The target is the C-terminal domain protein of RuvA from Leptospira interrogans: MSGSSKESSVILTSLLQSPEEMAFSKKRETVILGLVQLGFEEKTASKEVDKVLKIFSSNDPGEIIREILKSL

The starting binder is a nanobody of 123 residues: QVQLQESGGGLVQAGGSLRLSCAASGRTQGILTMGWFRQAPGKEREFVTAIDRVFGSTNYADSVKGRFTISRDNAKNTAYLQMNSLKPEDTAVYYCAGLKADITWNAGAVDYWGQGTQVTVSS

Modelled complex:
Amino acid sequence: MSGSSKESSVILTSLLQSPEEMAFSKKRETVILGLVQLGFEEKTASKEVDKVLKIFSSNDPGEIIREILKSL
Amino acid sequence: QVQLQESGGGLVQAGGSLRLSCAASGRTQGILTMGWFRQAPGKEREFVTAIDRVFGSTNYADSVKGRFTISRDNAKNTAYLQMNSLKPEDTAVYYCAGLKADITWNAGAVDYWGQGTQVTVSS
């Protein structure tokens, strides 16, 4: 039986992902891919998306992208 | 910063077609929207069309709907304007325009301008 290691916790979390967590992950990925289409390196895009989502909420990936571009 | 370069202008007879290109270079990551304005002699620069580089959403001035088609190729950072059924009133300098995140299409909101390419439609 897996112990209380950090890896065991991560694996369990992945297996139990809720519909809300799946929707958030898909929204995040959509925004990242949109920035990559604009020419951002994926690592940079991921960083910018995670930064903006701490302080901005929207169900529209386009709104999130526009918010990121405003700050650049 | 960002440079926009238009090409494809020229002289064409009424009813003819032209295809304009606008290539963006430099820090193009910040350009969400690319489009075209035009300016006839003695007139103010007016909106023609625009395309969102991520979602492909388009907008057209009423005067060009059904005759002009905008498209993009993000790998080349290029927007294209196919102009069909050209009329003498389409004669103008055509300017490529780039916007960061502003969806307002008046000339004062444009972040980057190209140098312009002349389109002349003879009757």
């Amino acid at each position: 039986m897996s112990g209380s290691s950090k890896e065991s916790s991560v694996i369990l979390t992945s297996l139990l992902q809720s519909p809300e967590e799946m929707a958030f992950s898909k929204k995040r990925e959509t925004v990242i891919l949109g920035l990559v289409q604009l020419g951002f390196e994926e690592k940079t895009a991921s960083k910018e998306v995670d930064k903006v989502l701490k302080i901005f909420s929207s169900n529209d990936p386009g709104e999130i992208i526009r918010e990121i571009l405003k700050s650049l | 910063q960002v440079q926009l370069q238009e090409s494809g202008g020229g002289l064409v007879q009424a009813g003819g077609s032209l295809r304009l290109s606008c290539a963006a270079s430099g820090r193009t990551q910040g350009i969400l929207t690319m489009g075209w304005f035009r300016q006839a002699p003695g007139k103010e620069r007016e909106f023609v069309t625009a395309i969102d580089r991520v979602f492909g959403s388009t907008n057209y001035a009423d005067s060009v709907k059904g005759r002009f088609t905008i498209s993009r190729d993000n790998a080349k950072n290029t927007a294209y304007l196919q102009m069909n059924s050209l009329k003498p009133e389409d004669t103008a300098v055509y300017y490529c325009a780039g916007l960061k995140a502003d969806i307002t299409w008046n000339a004062g909101a444009v972040d980057y301008w190209g140098q312009g390419t002349q389109v002349t439609v003879s009757s």

The site is mostly helical, combining the nonpolar target residues L38, P61 and I65 with two glycines, G34 and G62, and the polar Q37 and R66. From the binder's CDR2, R53 rests on L38, V54 covers G34, L38 and I65, and F55 lies over P61 and G62. In CDR1, Q29 meets the target's G39 and loop residue F40. L32 of CDR1 and A101 of CDR3 both contact R66, and framework residue N74 forms a hydrogen bond to Q37. Numbering runs sequentially along each chain and follows no antibody scheme.

All structures and outcomes here are computed predictions, untested by experiment. Each step alters the best design so far and is compared with it.

Following R53E, in CDR2, predicted binding to the target is reduced. The arginine leans against the target's L38, whereas the glutamate variant cannot be placed on the target with confidence. A carboxylate is costly to strip of water and may be unwelcome beside a leucine, although this is only an inference. R53 stays.

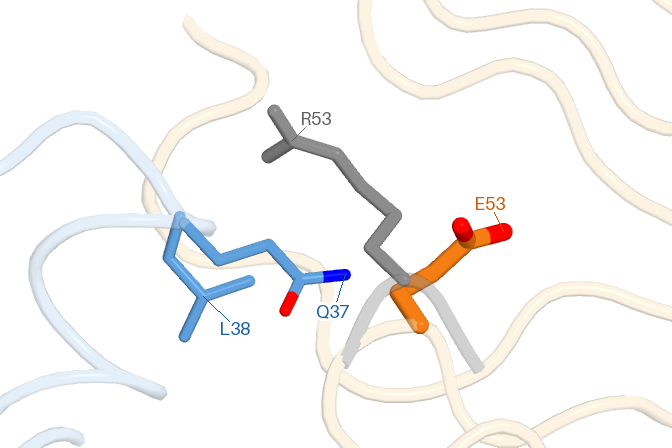
Close-up of R53E near target residues Q37 and L38, with the old side chain in gray, the new one in orange and the target's residues in blue. The close-ups each come from a single predicted structure, whose polar contacts are dashed; the description keeps to bonds found in a majority of the models.

The A101G mutant shows enhanced binding in the model. The CDR3 alanine sits against the target's R66, which the glycine only grazes, so added contact does not account for the gain. Removing the methyl group may relieve crowding or let the loop adopt a more suitable backbone shape. G101 is carried forward.

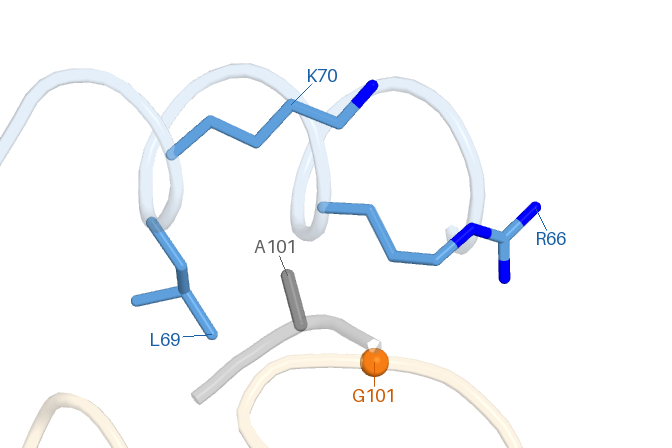
A101G beside target residues R66, L69 and K70.

The double substitution G30A/D52N likely makes the nanobody a tighter binder. Position 30, in CDR1, brushes the target's L69 both before and after, and position 52, in CDR2, has no lasting contact with the target in either form. Alanine restricts the backbone and asparagine removes a negative charge, but the contacts offer no explanation and neither change can be credited alone. Both are kept.

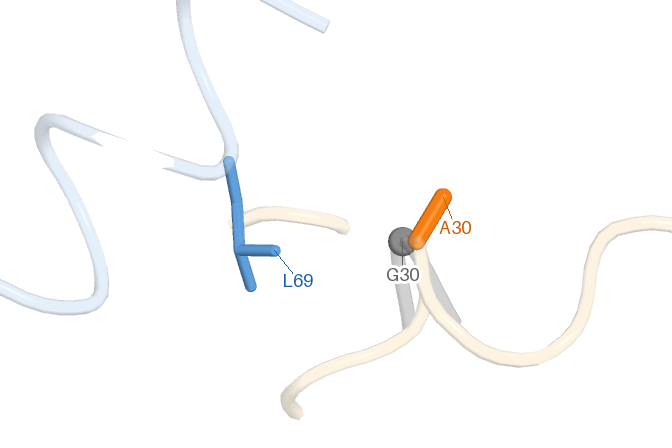
G30A with target residue L69.

For binding to the target, L32Q is predicted to be beneficial. The CDR1 leucine lies against the target's R66; the glutamine instead contacts G62 and I65 and forms a hydrogen bond to the backbone of G62. Glycine leaves the main chain of a helix unusually accessible, which plausibly suits an amide on a flexible stem. Elsewhere, binder K100 gains contact with L69, while binder D102 loses a salt bridge to R66. The exchange is favorable overall, and Q32 is adopted.

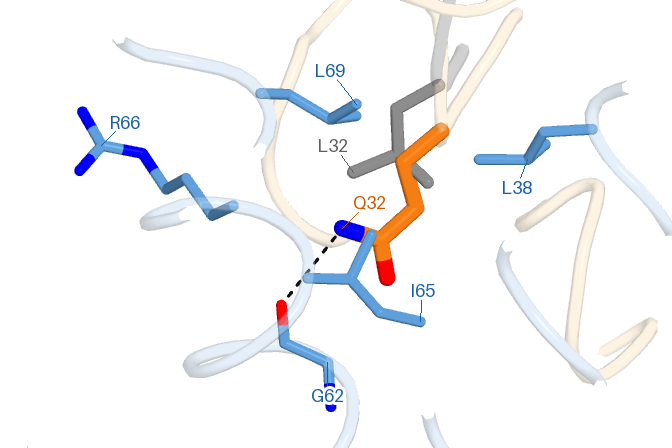
L32Q among target residues L38, G62, I65, R66 and L69.

Introduced into the best design so far, F55Y produces a large loss in predicted binding. The CDR2 phenylalanine covers the target's P61 and G62. Tyrosine stays on G62 and forms a hydrogen bond to its backbone, but gives up P61. A nonpolar ring against the proline appears to be worth more than the new bond, so the same target backbone can be a poor bargain from a different binder position. F55 is retained.

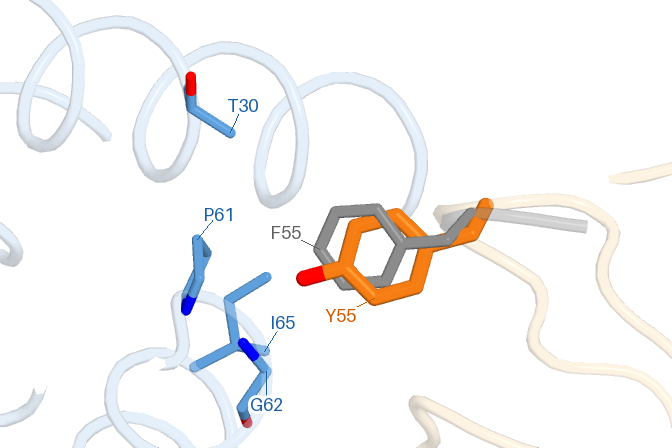
F55Y with target residues T30, P61, G62 and I65.

Following Q29R, computed binding is essentially unaltered. In CDR1, the glutamine contacts the target's G39 and F40 and has a hydrogen bond to the G39 backbone. Arginine loses that bond and lies along L38 and F40, where its long aliphatic stem may make up the difference. With no clear advantage to the change, Q29 remains.

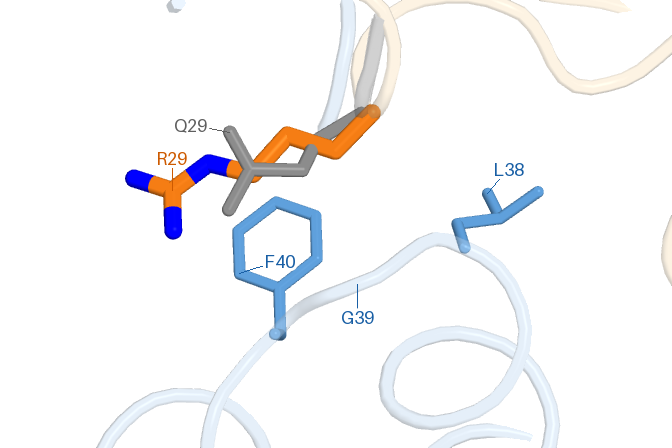
Q29R next to target residues L38, G39 and F40.

In the G101H mutant, predicted binding is greatly diminished. Glycine makes only glancing contact with the target's R66, and with histidine the model finds no reliable binding arrangement. Since glycine is already preferred to alanine, this part of CDR3 seems to lack either room for a ring or tolerance for the backbone restrictions that a side chain brings. The substitution is dropped.

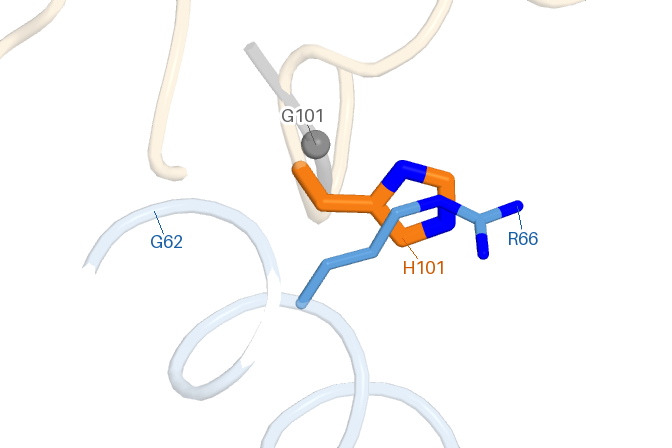
G101H, laid onto the earlier design's pose, with target residues G62 and R66.

Q32V likely makes the nanobody a far looser binder. The glutamine supplies a hydrogen bond to the target's G62 backbone along with contacts to G62 and I65, whereas the valine variant has no well-defined position on the target. Valine is short and branched, and its side chain cannot form hydrogen bonds. Together with the earlier leucine, it suggests that this position needs both reach and a polar tip. Q32 stays.

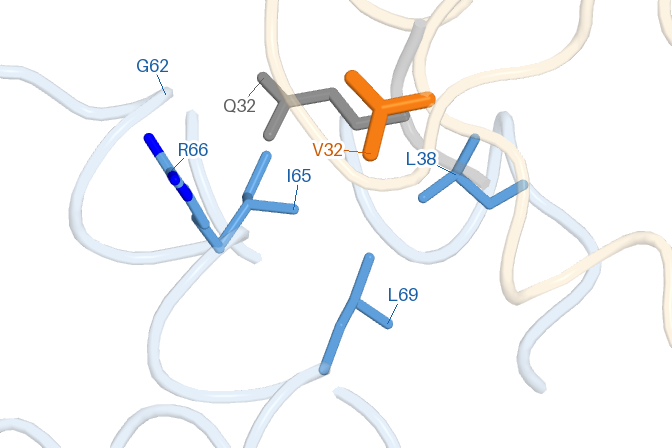
Q32V amid target residues L38, G62, I65, R66 and L69.

For predicted binding, V54L is strongly detrimental. The CDR2 valine nestles against the target's G34, L38 and I65, and no convincing complex emerges with leucine. Both side chains are nonpolar, which points to shape as the cause: the hollow over G34 may fit valine closely and leave no space for a longer residue. V54 is retained.

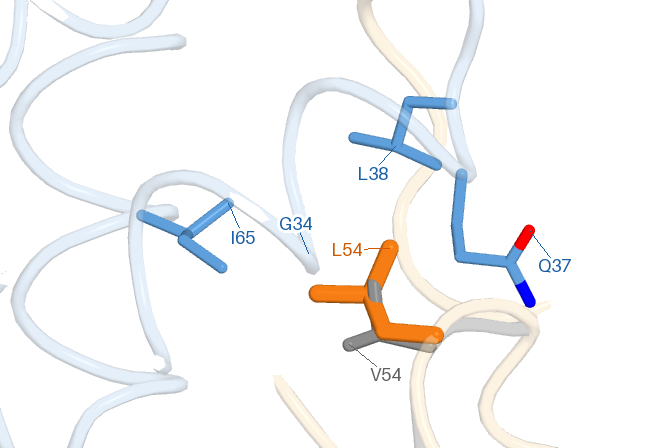
V54L facing target residues G34, Q37, L38 and I65.

Placed in the best design so far, R53A produces no appreciable change in modelled binding. The arginine's contact with the target's L38 disappears, and the backbone of the alanine forms a hydrogen bond to Q37. The long, positive side chain is thus apparently dispensable, and the earlier loss with glutamate more likely reflects the acid introduced than the arginine removed. The design continues with R53.

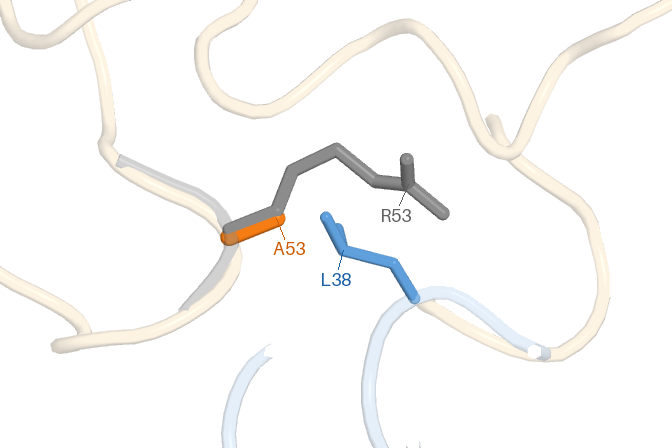
R53A beside target residue L38.

Following K100M, predicted binding is enhanced. Lysine and methionine at this CDR3 position contact the same target residues, L69 and K70, so the difference probably lies in their chemistry. Methionine offers a similarly long, flexible chain to the leucine and to the stem of K70, without bringing a positive charge close to another. M100 joins the design.

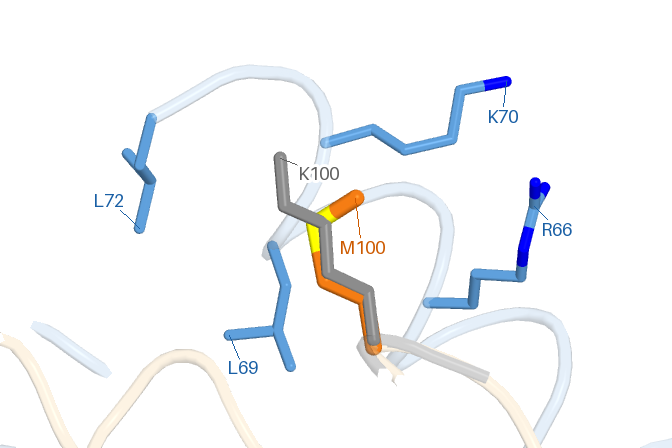
K100M with target residues R66, L69, K70 and L72.

The V54L/F55Y mutant shows sharply diminished binding in the model. In the best design so far, V54 meets the target's G34, L38 and I65, while F55 spans T30, P61, G62 and I65. With both replaced, the binder's placement becomes uncertain. Each substitution has already been unfavorable alone, and there is no sign that one compensates for the other. Neither is kept.

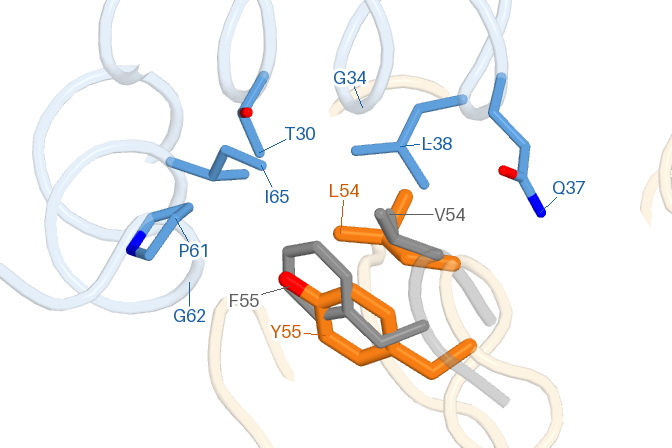
V54L/F55Y with target residues T30, G34, Q37, L38, P61, G62 and I65.

A30M likely makes the nanobody a tighter binder. The CDR1 alanine scarcely reaches the target's L69, whereas methionine settles against both L69 and the terminal L72. A pliable nonpolar chain is well suited to covering two leucines, and this added burial is a plausible source of the gain. Next door, binder Q29 loses its hydrogen bond to the G39 backbone and picks up contact with L38. M30 is carried forward.

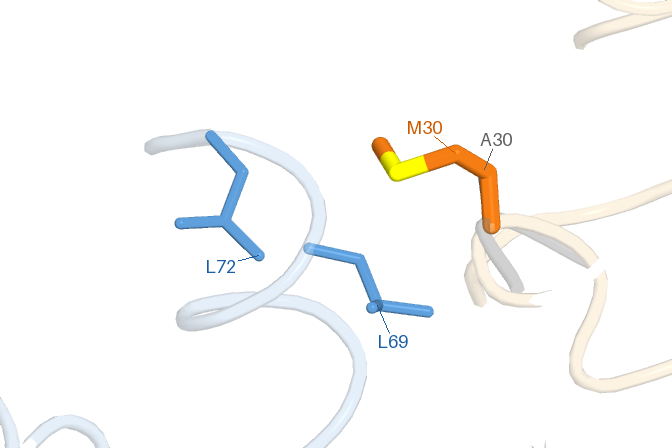
A30M alongside target residues L69 and L72.

For binding to the target, G101Y is predicted to be highly detrimental. The glycine's light touch on the target's R66 gives way to a complex that cannot be modelled with confidence. Tyrosine often stacks well against arginine, but here it fares as histidine does. Glycine has now outperformed three residues at this position, consistent with tight space or a special backbone requirement, and it stays.

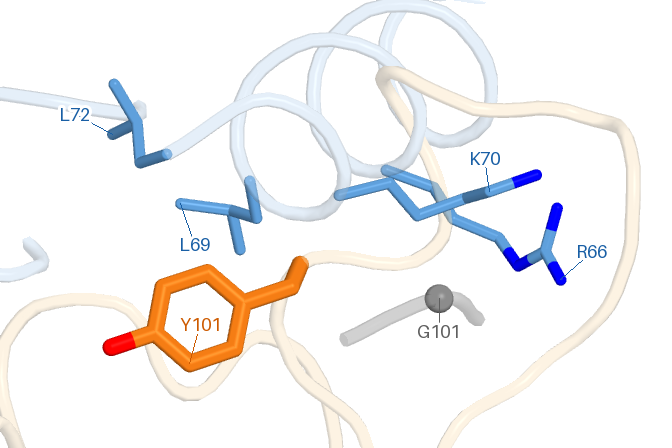
G101Y, laid onto the earlier design's pose, with target residues R66, L69, K70 and L72.

Introduced into the best design so far, F55H produces a loss in predicted binding. Phenylalanine here lies against the target's T30, P61 and I65, while histidine maintains no consistent contact. The effect spreads: binder V54 loses I65, and binder Q29 loses L38. As with tyrosine, a more polar ring seems a poor match for this largely nonpolar patch. F55 remains.

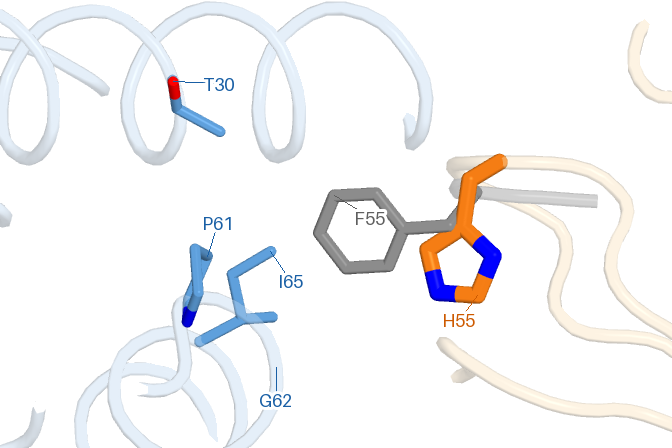
F55H near target residues T30, P61, G62 and I65.

Following T28S/I31V, computed binding is about the same. Each substitution trims one carbon from a CDR1 residue that only skims the target's L38. S28 no longer holds any contact, V31 still skims the leucine, and elsewhere binder F55 regains G62. Such marginal contacts appear to contribute little, though the two changes are not tested separately. The pair is not adopted.

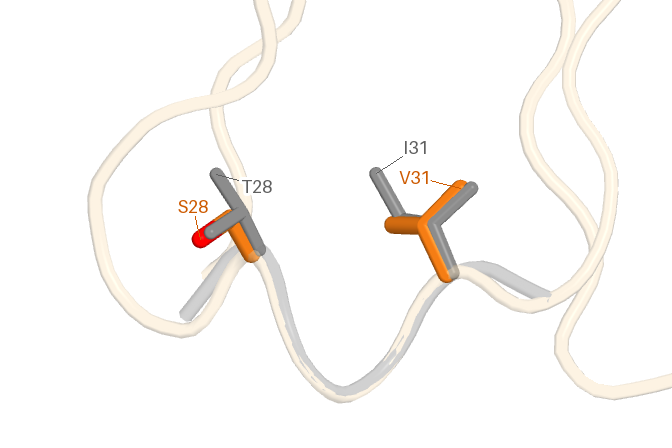
Close-up of T28S/I31V, with no target residue near enough to be drawn.

In the I31R mutant, modelled binding is severely diminished. Isoleucine hardly meets the target's L38, yet the arginine variant yields no dependable placement, a result that so slight a contact does not explain. Given that valine is tolerated alongside T28S, a nonpolar residue here may help support the shape of CDR1, which a long, charged one could disturb. I31 is retained.

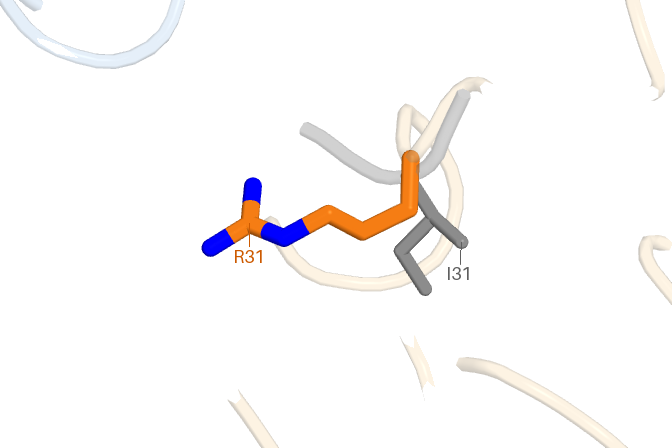
I31R laid onto the earlier design's pose, with no target residue near enough to be drawn.

V54Q likely makes the nanobody a much looser binder. Valine's contacts with the target's G34, L38 and I65 give way to an uncertain binding arrangement. Glutamine is longer and brings an amide into nonpolar surroundings. Because leucine is also strongly disfavored, excess length may be the shared problem, with polarity a possible further cost. V54 stays.

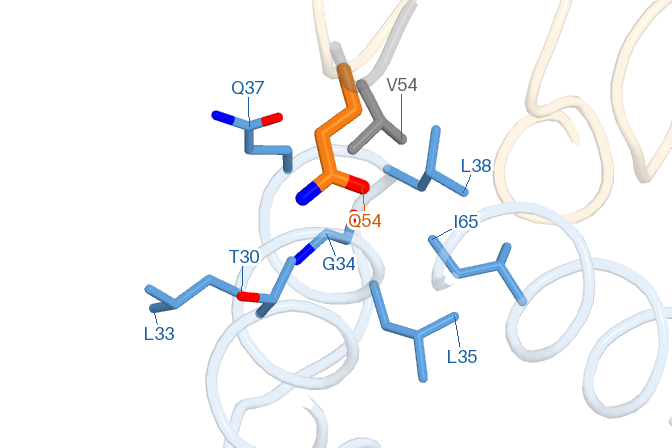
V54Q among target residues T30, G34, Q37, L38 and I65.

The best design overall differs from the start by G30M (by way of alanine), L32Q, D52N, K100M and A101G. It is predicted to bind far better than the starting nanobody, with a confidently modelled interface, and its sequence is: QVQLQESGGGLVQAGGSLRLSCAASGRTQMIQTMGWFRQAPGKEREFVTAINRVFGSTNYADSVKGRFTISRDNAKNTAYLQMNSLKPEDTAVYYCAGLMGDITWNAGAVDYWGQGTQVTVSS

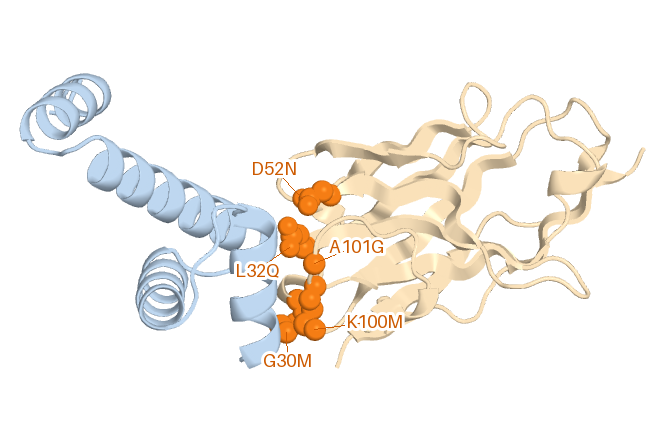
The whole final complex, with the target in pale blue, the binder in pale orange and the side chains that differ from the start as orange spheres.

The predictions favor a binder that covers this target's nonpolar patches with closely matched side chains. In CDR2, that means a compact valine at 54 against the target's G34, L38 and I65, and phenylalanine at 55 against T30, P61 and I65. Methionines at binder positions 30 and 100 share the target's L69, the first extending to L72 and the second to K70. Among polar contacts, the best supported is that of binder Q32, which reaches the G62 backbone while lying against I65. Binder R27 also forms a hydrogen bond to the backbone of L72, though no substitution tests its worth. Positions 29 and 53, near the target's L38, allow more freedom, accepting arginine and alanine respectively.

The predictions argue against longer side chains at 54, more polar rings at 55, leucine or valine at 32, and anything larger than glycine at 101. They also disfavor an acid at 53, an arginine at 31, and a lysine at 100 beside the target's K70. A new hydrogen bond is favored when it comes with a good fit, as at 32, and is no substitute for the nonpolar contact given up at 55.